Interviewer: The target is an MD-2-related lipid-recognition domain-containing protein from Opisthorchiidae.

Target sequence: MHSVNLLSCSIIIYATSLTDAANFRDCGSTSATVRRVTTSPCNGSPCILLKGAPANIRIRFTTRQRTTIGEAVVFGTLAGERISLPWSHGNACGRVTPPCPIVPGEEYTYTYTGVVPTRYPAGVMTVRWELLDARMQPFLCVDFDVQLVDAPQ

Starting minibinder sequence: MTPDEIIAELLRRLDEAERRGLDPEMVRILRKFVEQVQQLFRENPDVTDEEIEFWIRFMRRAIRALEQ

Computed backbone of the complex, before any changes:
Amino acid sequence: MHSVNLLSCSIIIYATSLTDAANFRDCGSTSATVRRVTTSPCNGSPCILLKGAPANIRIRFTTRQRTTIGEAVVFGTLAGERISLPWSHGNACGRVTPPCPIVPGEEYTYTYTGVVPTRYPAGVMTVRWELLDARMQPFLCVDFDVQLVDAPQ
Amino acid sequence: MTPDEIIAELLRRLDEAERRGLDPEMVRILRKFVEQVQQLFRENPDVTDEEIEFWIRFMRRAIRALEQ
Repeated sequence: MHSVNLLSCSIIIYATSLTDAANFRDCGSTSATVRRVTTSPCNGSPCILLKGAPANIRIRFTTRQRTTIGEAVVFGTLAGERISLPWSHGNACGRVTPPCPIVPGEEYTYTYTGVVPTRYPAGVMTVRWELLDARMQPFLCVDFDVQLVDAPQ
Repeated sequence: MTPDEIIAELLRRLDEAERRGLDPEMVRILRKFVEQVQQLFRENPDVTDEEIEFWIRFMRRAIRALEQ
């Protein structure tokens, strides 16, 4: 393991561990701008999730319009296969800070803690997290990768 | 014991596992896990006792398995 500066040569190891931010991609947000996705715990890029452990996700965002938030819908893709994740839920309004209503220009943090499924193989999984408005439109859609790893048994 | 006291003991056990040369990659992963859970509890005072218990139970189980 070598010390690293940002951009120096090929040694970029944990240079940004202070933020624990995940790399994320917009997947069709109709009105939100995602500012940051953080998963906890995180031990690399992509963040390592231990199967059977809890994991916390935080999504910081703004919107361009007043939004009535409804459900969260969460999908996974692992080795090219769509998989069921037990992280979809209703009443996502109860999971944002500051509280609803969501008004344009103000920054909000959505937070969720779920359990990492144990029945899927280890590997890199792409998570798609959608926050739906009252019309069931994904006003926020973000993709990010995690690495599933078996916990000691 | 309080959650902070339990976490301190878990980190001590990971230090010992590291000195014993036990699975160095898993030690690194579990240390970061425990440290970030501690930070999560500190930053989120609304975390329920039930949630705290679940996190702690997982960490204890994983570290015990590592030690064996």

Designer: All structures and effects on binding here are computed by a predictive model, not measured.

Interviewer: What does F58Y do, in the binder's third helix?

Designer: Predicted affinity falls sharply, so the starting sequence remains the working design. Binder F58 lies against a largely nonpolar patch of the target, made of L50, G52, A53, P54 and A151. With tyrosine there, the model cannot place the binder reliably. Only a hydroxyl is added, which suggests that the patch lacks either the room or a hydrogen-bond partner for it.

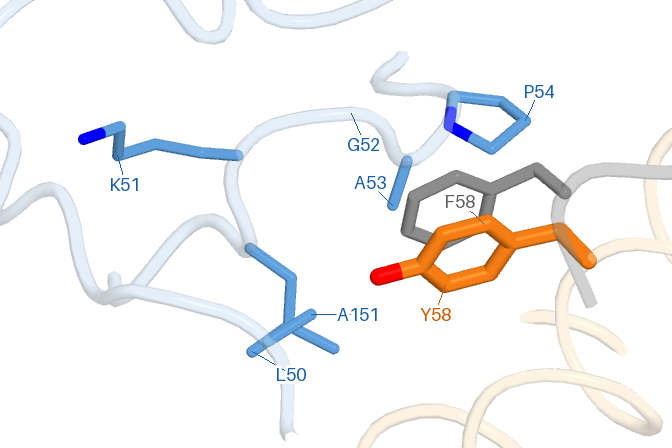
F58Y beside target L50, G52, A53, P54 and A151, with the old side chain gray, the new one orange and target residues blue. Only one of the repeated predictions is pictured each time, with dashes for its possible hydrogen bonds; the description keeps to bonds found in a majority of the models.

Interviewer: What about M26L+K32R+A62F?

Designer: That brings a large fall in predicted affinity and is set aside. In the binder's second helix, M26 touches target P152, while K32 forms a salt bridge with target D20 and meets C42 and N43. Binder A62, in the third helix, grazes P152. The variant has no dependable placement. Phenylalanine might crowd P152, but no mutation can be singled out.

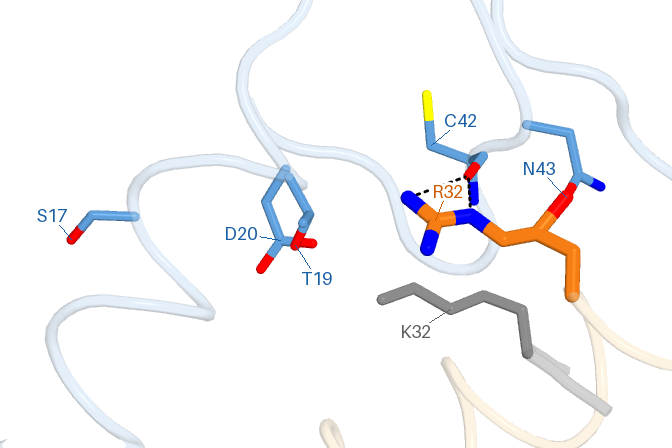
K32R near target D20, C42 and N43.

Interviewer: And E43Q+F58I?

Designer: Predicted affinity falls steeply, and the working design stands. Binder E43, in the second helix, has no lasting target contact, and the variant's binding arrangement is uncertain. F58I is the likelier cause, since a short, branched side chain may not cover the patch as a flat ring does.

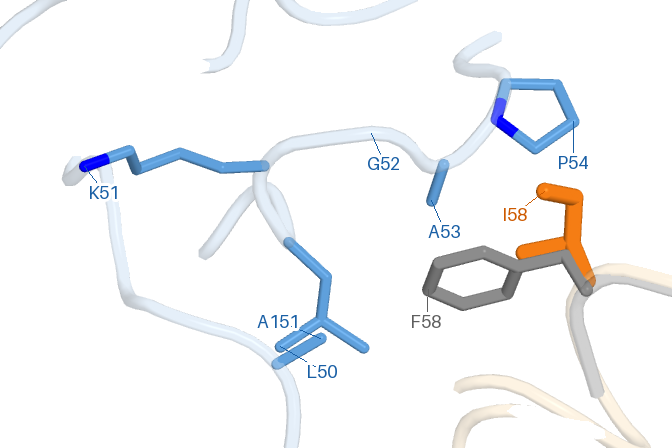
F58I laid onto the earlier design's pose, near target L50, A53, P54 and A151.

Interviewer: How does W55Y fare?

Designer: Predicted affinity rises greatly, and this becomes the working design. In the binder's third helix, W55 touches target P41, P54, A55 and T113, whereas tyrosine keeps only P54. Binder Q36 also loses its hydrogen bond to target D20. The smaller ring may be easier to accommodate, but the contacts do not explain the gain.

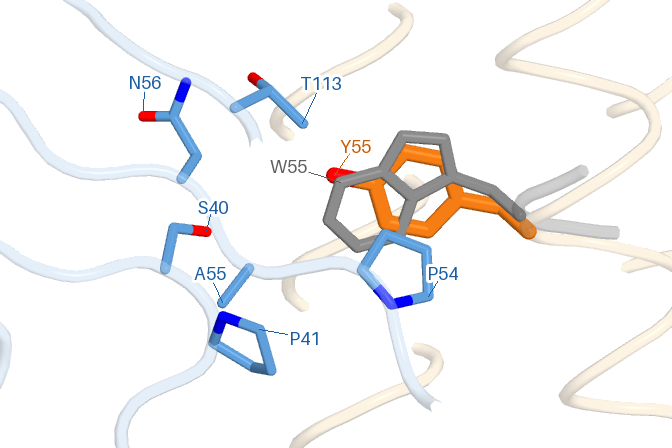
W55Y among target P41, P54, A55 and T113.

Interviewer: With Y55 in place, what comes of L30R+Q36M+F54S?

Designer: A steep fall in predicted affinity, so none is kept. Binder L30 skims target L50 and P152. Binder Q36 rests against target P41 and C42 and hydrogen-bonds to the C42 backbone, while binder F54 covers target P54 and V115. No reliable complex emerges for the variant. It swaps nonpolar side chains for polar ones at 30 and 54 and removes the amide at 36, any of which could matter.

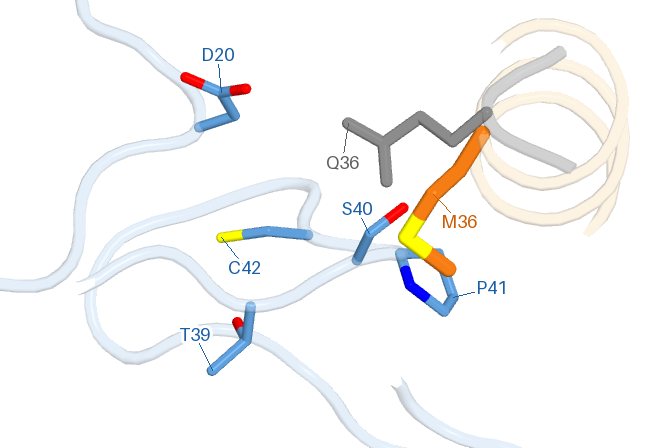
Q36M laid onto the earlier design's pose, beside target S40, P41 and C42.

Interviewer: What happens with M26S+Q36W?

Designer: Predicted affinity falls far below that of the working design, which stays. The model no longer settles on a position for the binder. Serine may be too short to replace methionine against target P152, and tryptophan may be too bulky beside target P41 and C42, though the two effects cannot be separated.

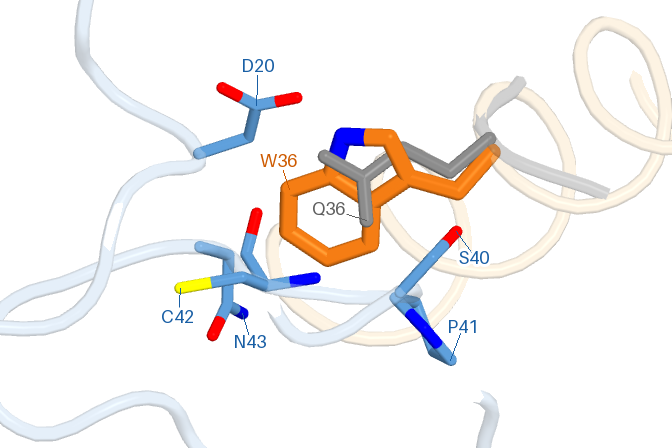
Q36W laid onto the earlier design's pose, near target P41, C42 and N43.

Interviewer: And K32N+F54L?

Designer: Here predicted affinity rises, and both mutations join the working design. Binder K32 by now touches only target N43, and asparagine does the same. Leucine likewise preserves phenylalanine's contacts with target P54 and V115, so an aliphatic side chain seems sufficient there. Elsewhere, binder loop residue N44 comes against target R58 and hydrogen-bonds to it. That may help, but neither mutation can take the credit alone.

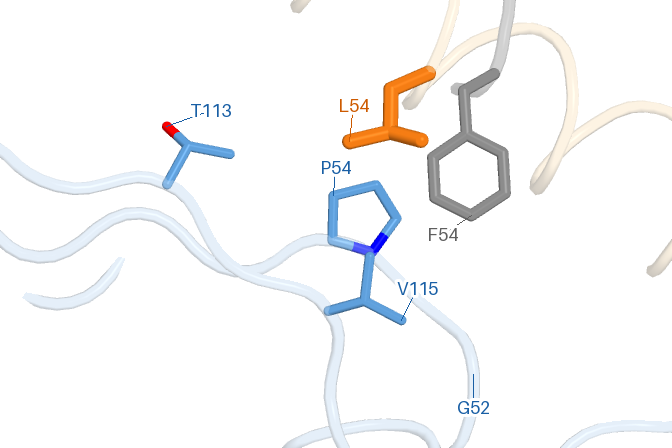
F54L beside target P54 and V115.

Interviewer: What does E51H+F58M do?

Designer: It makes predicted affinity fall heavily and is dropped. In the third helix, H51 touches target P54 and T113 but lacks glutamate's hydrogen bond to T113. Binder M58 reaches only target G52 and A53, giving up L50, P54 and A151. The binder shifts, and new contacts, including a salt bridge from its D46 to target R95, apparently fail to compensate. Flexible methionine may be a poor substitute for a rigid ring.

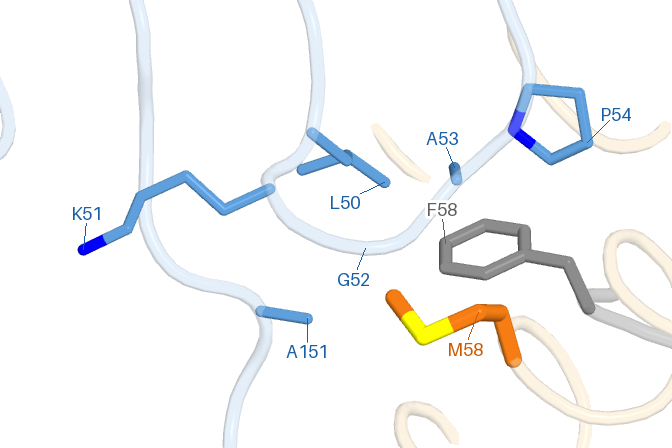
F58M near target L50, G52, A53, P54 and A151.

Interviewer: What about F58I by itself?

Designer: Predicted affinity falls sharply, so F58 stays. Where phenylalanine spans the patch around target L50 and P54, isoleucine leaves the binder without a convincing placement. This isolates the mutation and suggests that being hydrophobic is not enough at this position: shape and reach matter too.

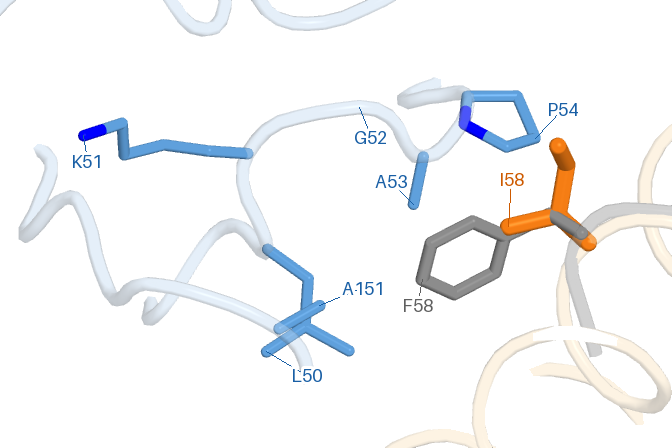
F58I beside target L50, G52, A53, P54 and A151.

Interviewer: How does F33M+F58Y+L66Y compare?

Designer: The fall in predicted affinity is large, and nothing carries forward. Binder F33, in the second helix, contacts target P41, L50 and A53, while methionine retains only P41. Binder Y58 loses target L50 and A151, and Y66 touches target P152 just as leucine does. Binder Y55 gains a hydrogen bond to the target S40 backbone, but both 33 and 58 have let go of L50, which plausibly costs more.

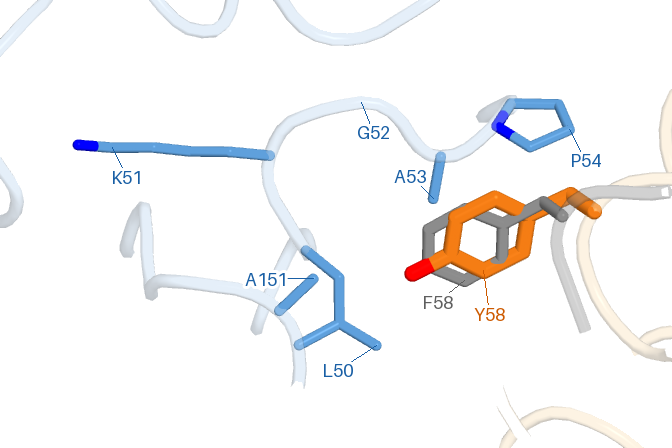
F58Y near target L50, G52, A53, P54 and A151.

Interviewer: And R28Y+F33I+E51D?

Designer: Predicted affinity falls, leaving the working design unchanged. Binder R28 only brushes target N43, and tyrosine finds no lasting contact. Binder I33 keeps target P41 and L50 but loses A53, while D51 preserves the hydrogen bond to target T113. Binder L54 also parts from target V115, and Y55 from T113. Looser nonpolar packing could be responsible, though its source is not isolated.

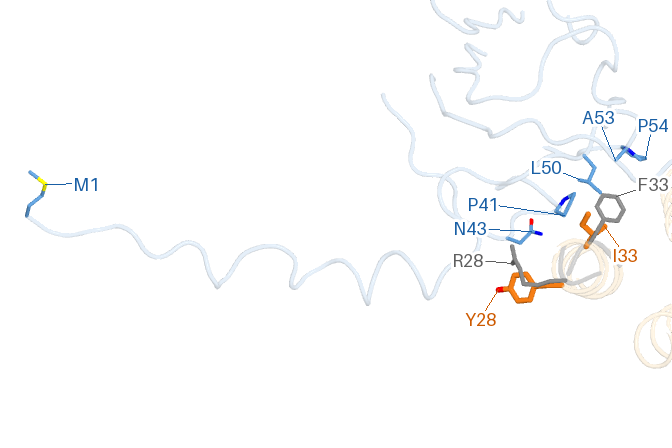
F33I and R28Y with target P41, N43, L50 and A53.

Interviewer: What is the result of V37S+Q39A+A65E?

Designer: Predicted affinity rises, making this the working design. In the second helix, S37 gives up valine's faint contact with target P41, and position 39 has no steady partner before or after. Near the binder's end, E65 lies against target P152 and Q153, as alanine does. Elsewhere, binder M26 gains target L50, F33 gains target P54, and the Q36 backbone hydrogen-bonds to target S40, while L30 and Y55 lose some contact. The benefit may therefore be indirect, through how the helices settle.

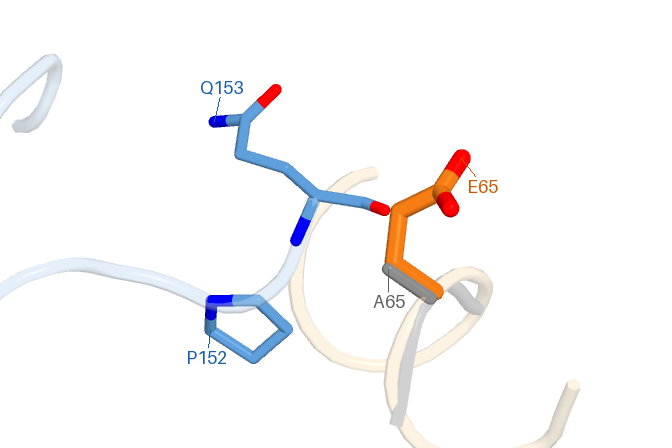
A65E beside target P152 and Q153.

Interviewer: What does F58I do on this background?

Designer: Once more predicted affinity falls steeply, and phenylalanine is retained. Its ring still covers target L50, G52, A53, P54 and A151, and with isoleucine the modelled complex becomes unreliable. The mutations elsewhere do not seem to reduce the dependence on that ring.

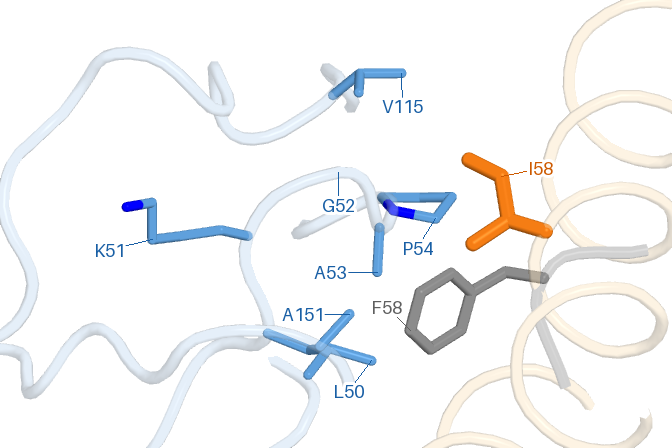
F58I near target L50, P54, V115 and A151.

Interviewer: And F33Y+D46E+A62E?

Designer: Predicted affinity falls a long way, so the variant is discarded. Binder Y33 trades nonpolar contact with target P54 for a hydrogen bond to its backbone, and E62 hydrogen-bonds to target Q153. In the binder's loop, however, E46 loses aspartate's salt bridge to target R58 despite having the same charge. The hydrogen bonds from binder Q36 and E51 also disappear. The new polar contacts seem not to repay those lost.

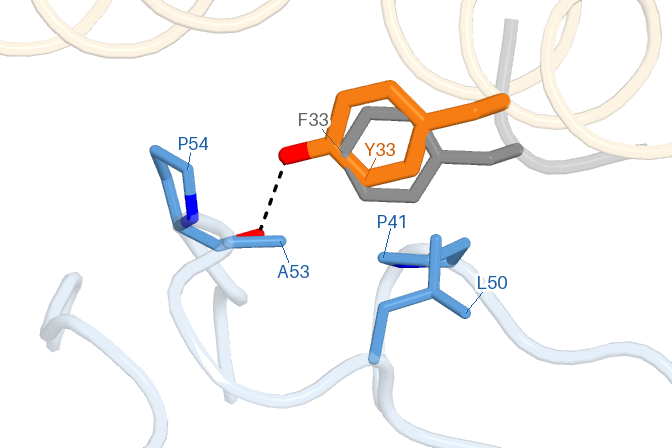
F33Y among target P41, L50, A53 and P54.

Interviewer: How about Q36T+F58Y?

Designer: There is a fall in predicted affinity, and neither is adopted. Binder T36 only skims target S40, P41 and C42, without the backbone hydrogen bond to S40. Binder Y58 again misses target L50 and A151, and M26 loses L50 too. This fits the idea that the patch disfavors a hydroxyl, although threonine's share is unknown.

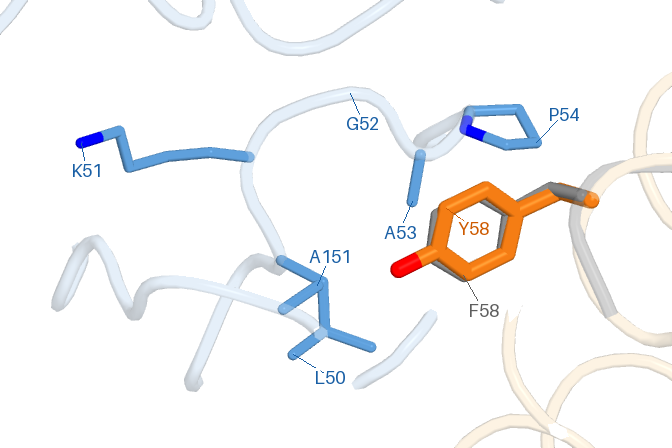
F58Y beside target L50, G52, A53, P54 and A151.

Interviewer: What happens with L40E+Y55G?

Designer: Predicted affinity falls greatly, and the working design holds. Binder L40 sits against target S40 and N56. Glutamate instead forms a salt bridge with target R58, while binder N44 loses its hold on that arginine. Binder Y55 touches target P54 and hydrogen-bonds to the N56 backbone, whereas glycine hardly reaches P54 and tends to destabilize helices. Either mutation could account for the fall.

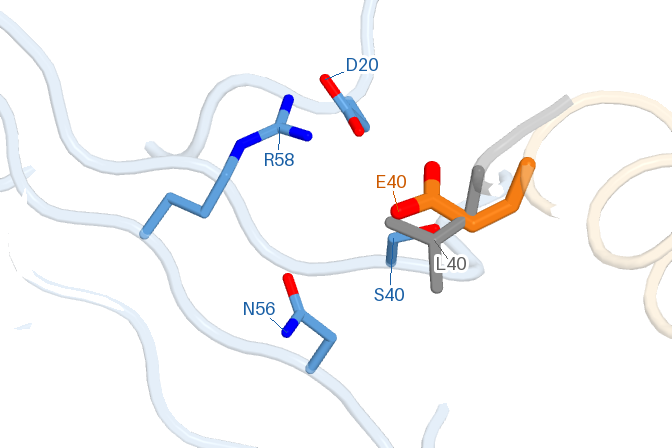
L40E near target S40, N56 and R58.

Interviewer: Which design comes out best overall?

Designer: The one carrying K32N+V37S+Q39A+F54L+W55Y+A65E. Its predicted affinity is far above that of the start, and its interface is modelled with confidence.

Final sequence: MTPDEIIAELLRRLDEAERRGLDPEMVRILRNFVEQSQALFRENPDVTDEEIELYIRFMRRAIRELEQ

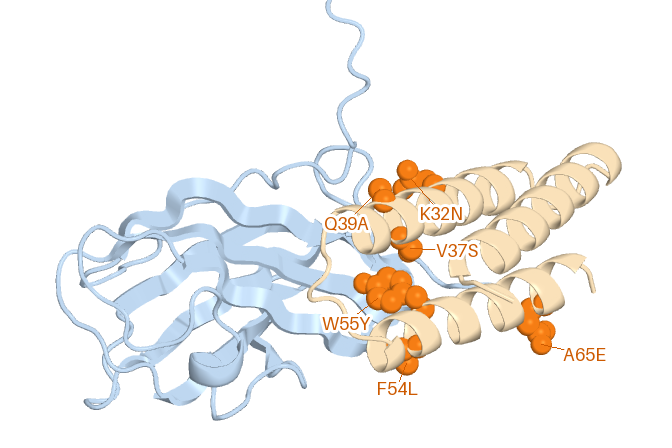
The final complex, with the target pale blue, the binder pale orange and side chains that differ from the start as orange spheres.

Interviewer: So what does this target want from a binder?

Designer: The predictions favor a nonpolar center over target P41, L50, A53 and P54. The clearest preference is for phenylalanine at binder position 58, with F33 alongside, though 33 changes only in combinations. Binder M26, I29, L40 and L54 extend that hydrophobic face, and at 55 tyrosine is favored over tryptophan.

Around the center, the favored design has polar contacts: binder N44 and D46 with target R58, E51 with target T113, and the Q36 backbone with target S40. Binder N32 and E65 meet the target's loops.

The predictions argue against tyrosine or isoleucine at 58. Less certainly, because the evidence comes from combined mutations, they disfavor methionine there, replacing F33 or Q36, glycine at 55, and gaining a polar contact at the expense of central packing.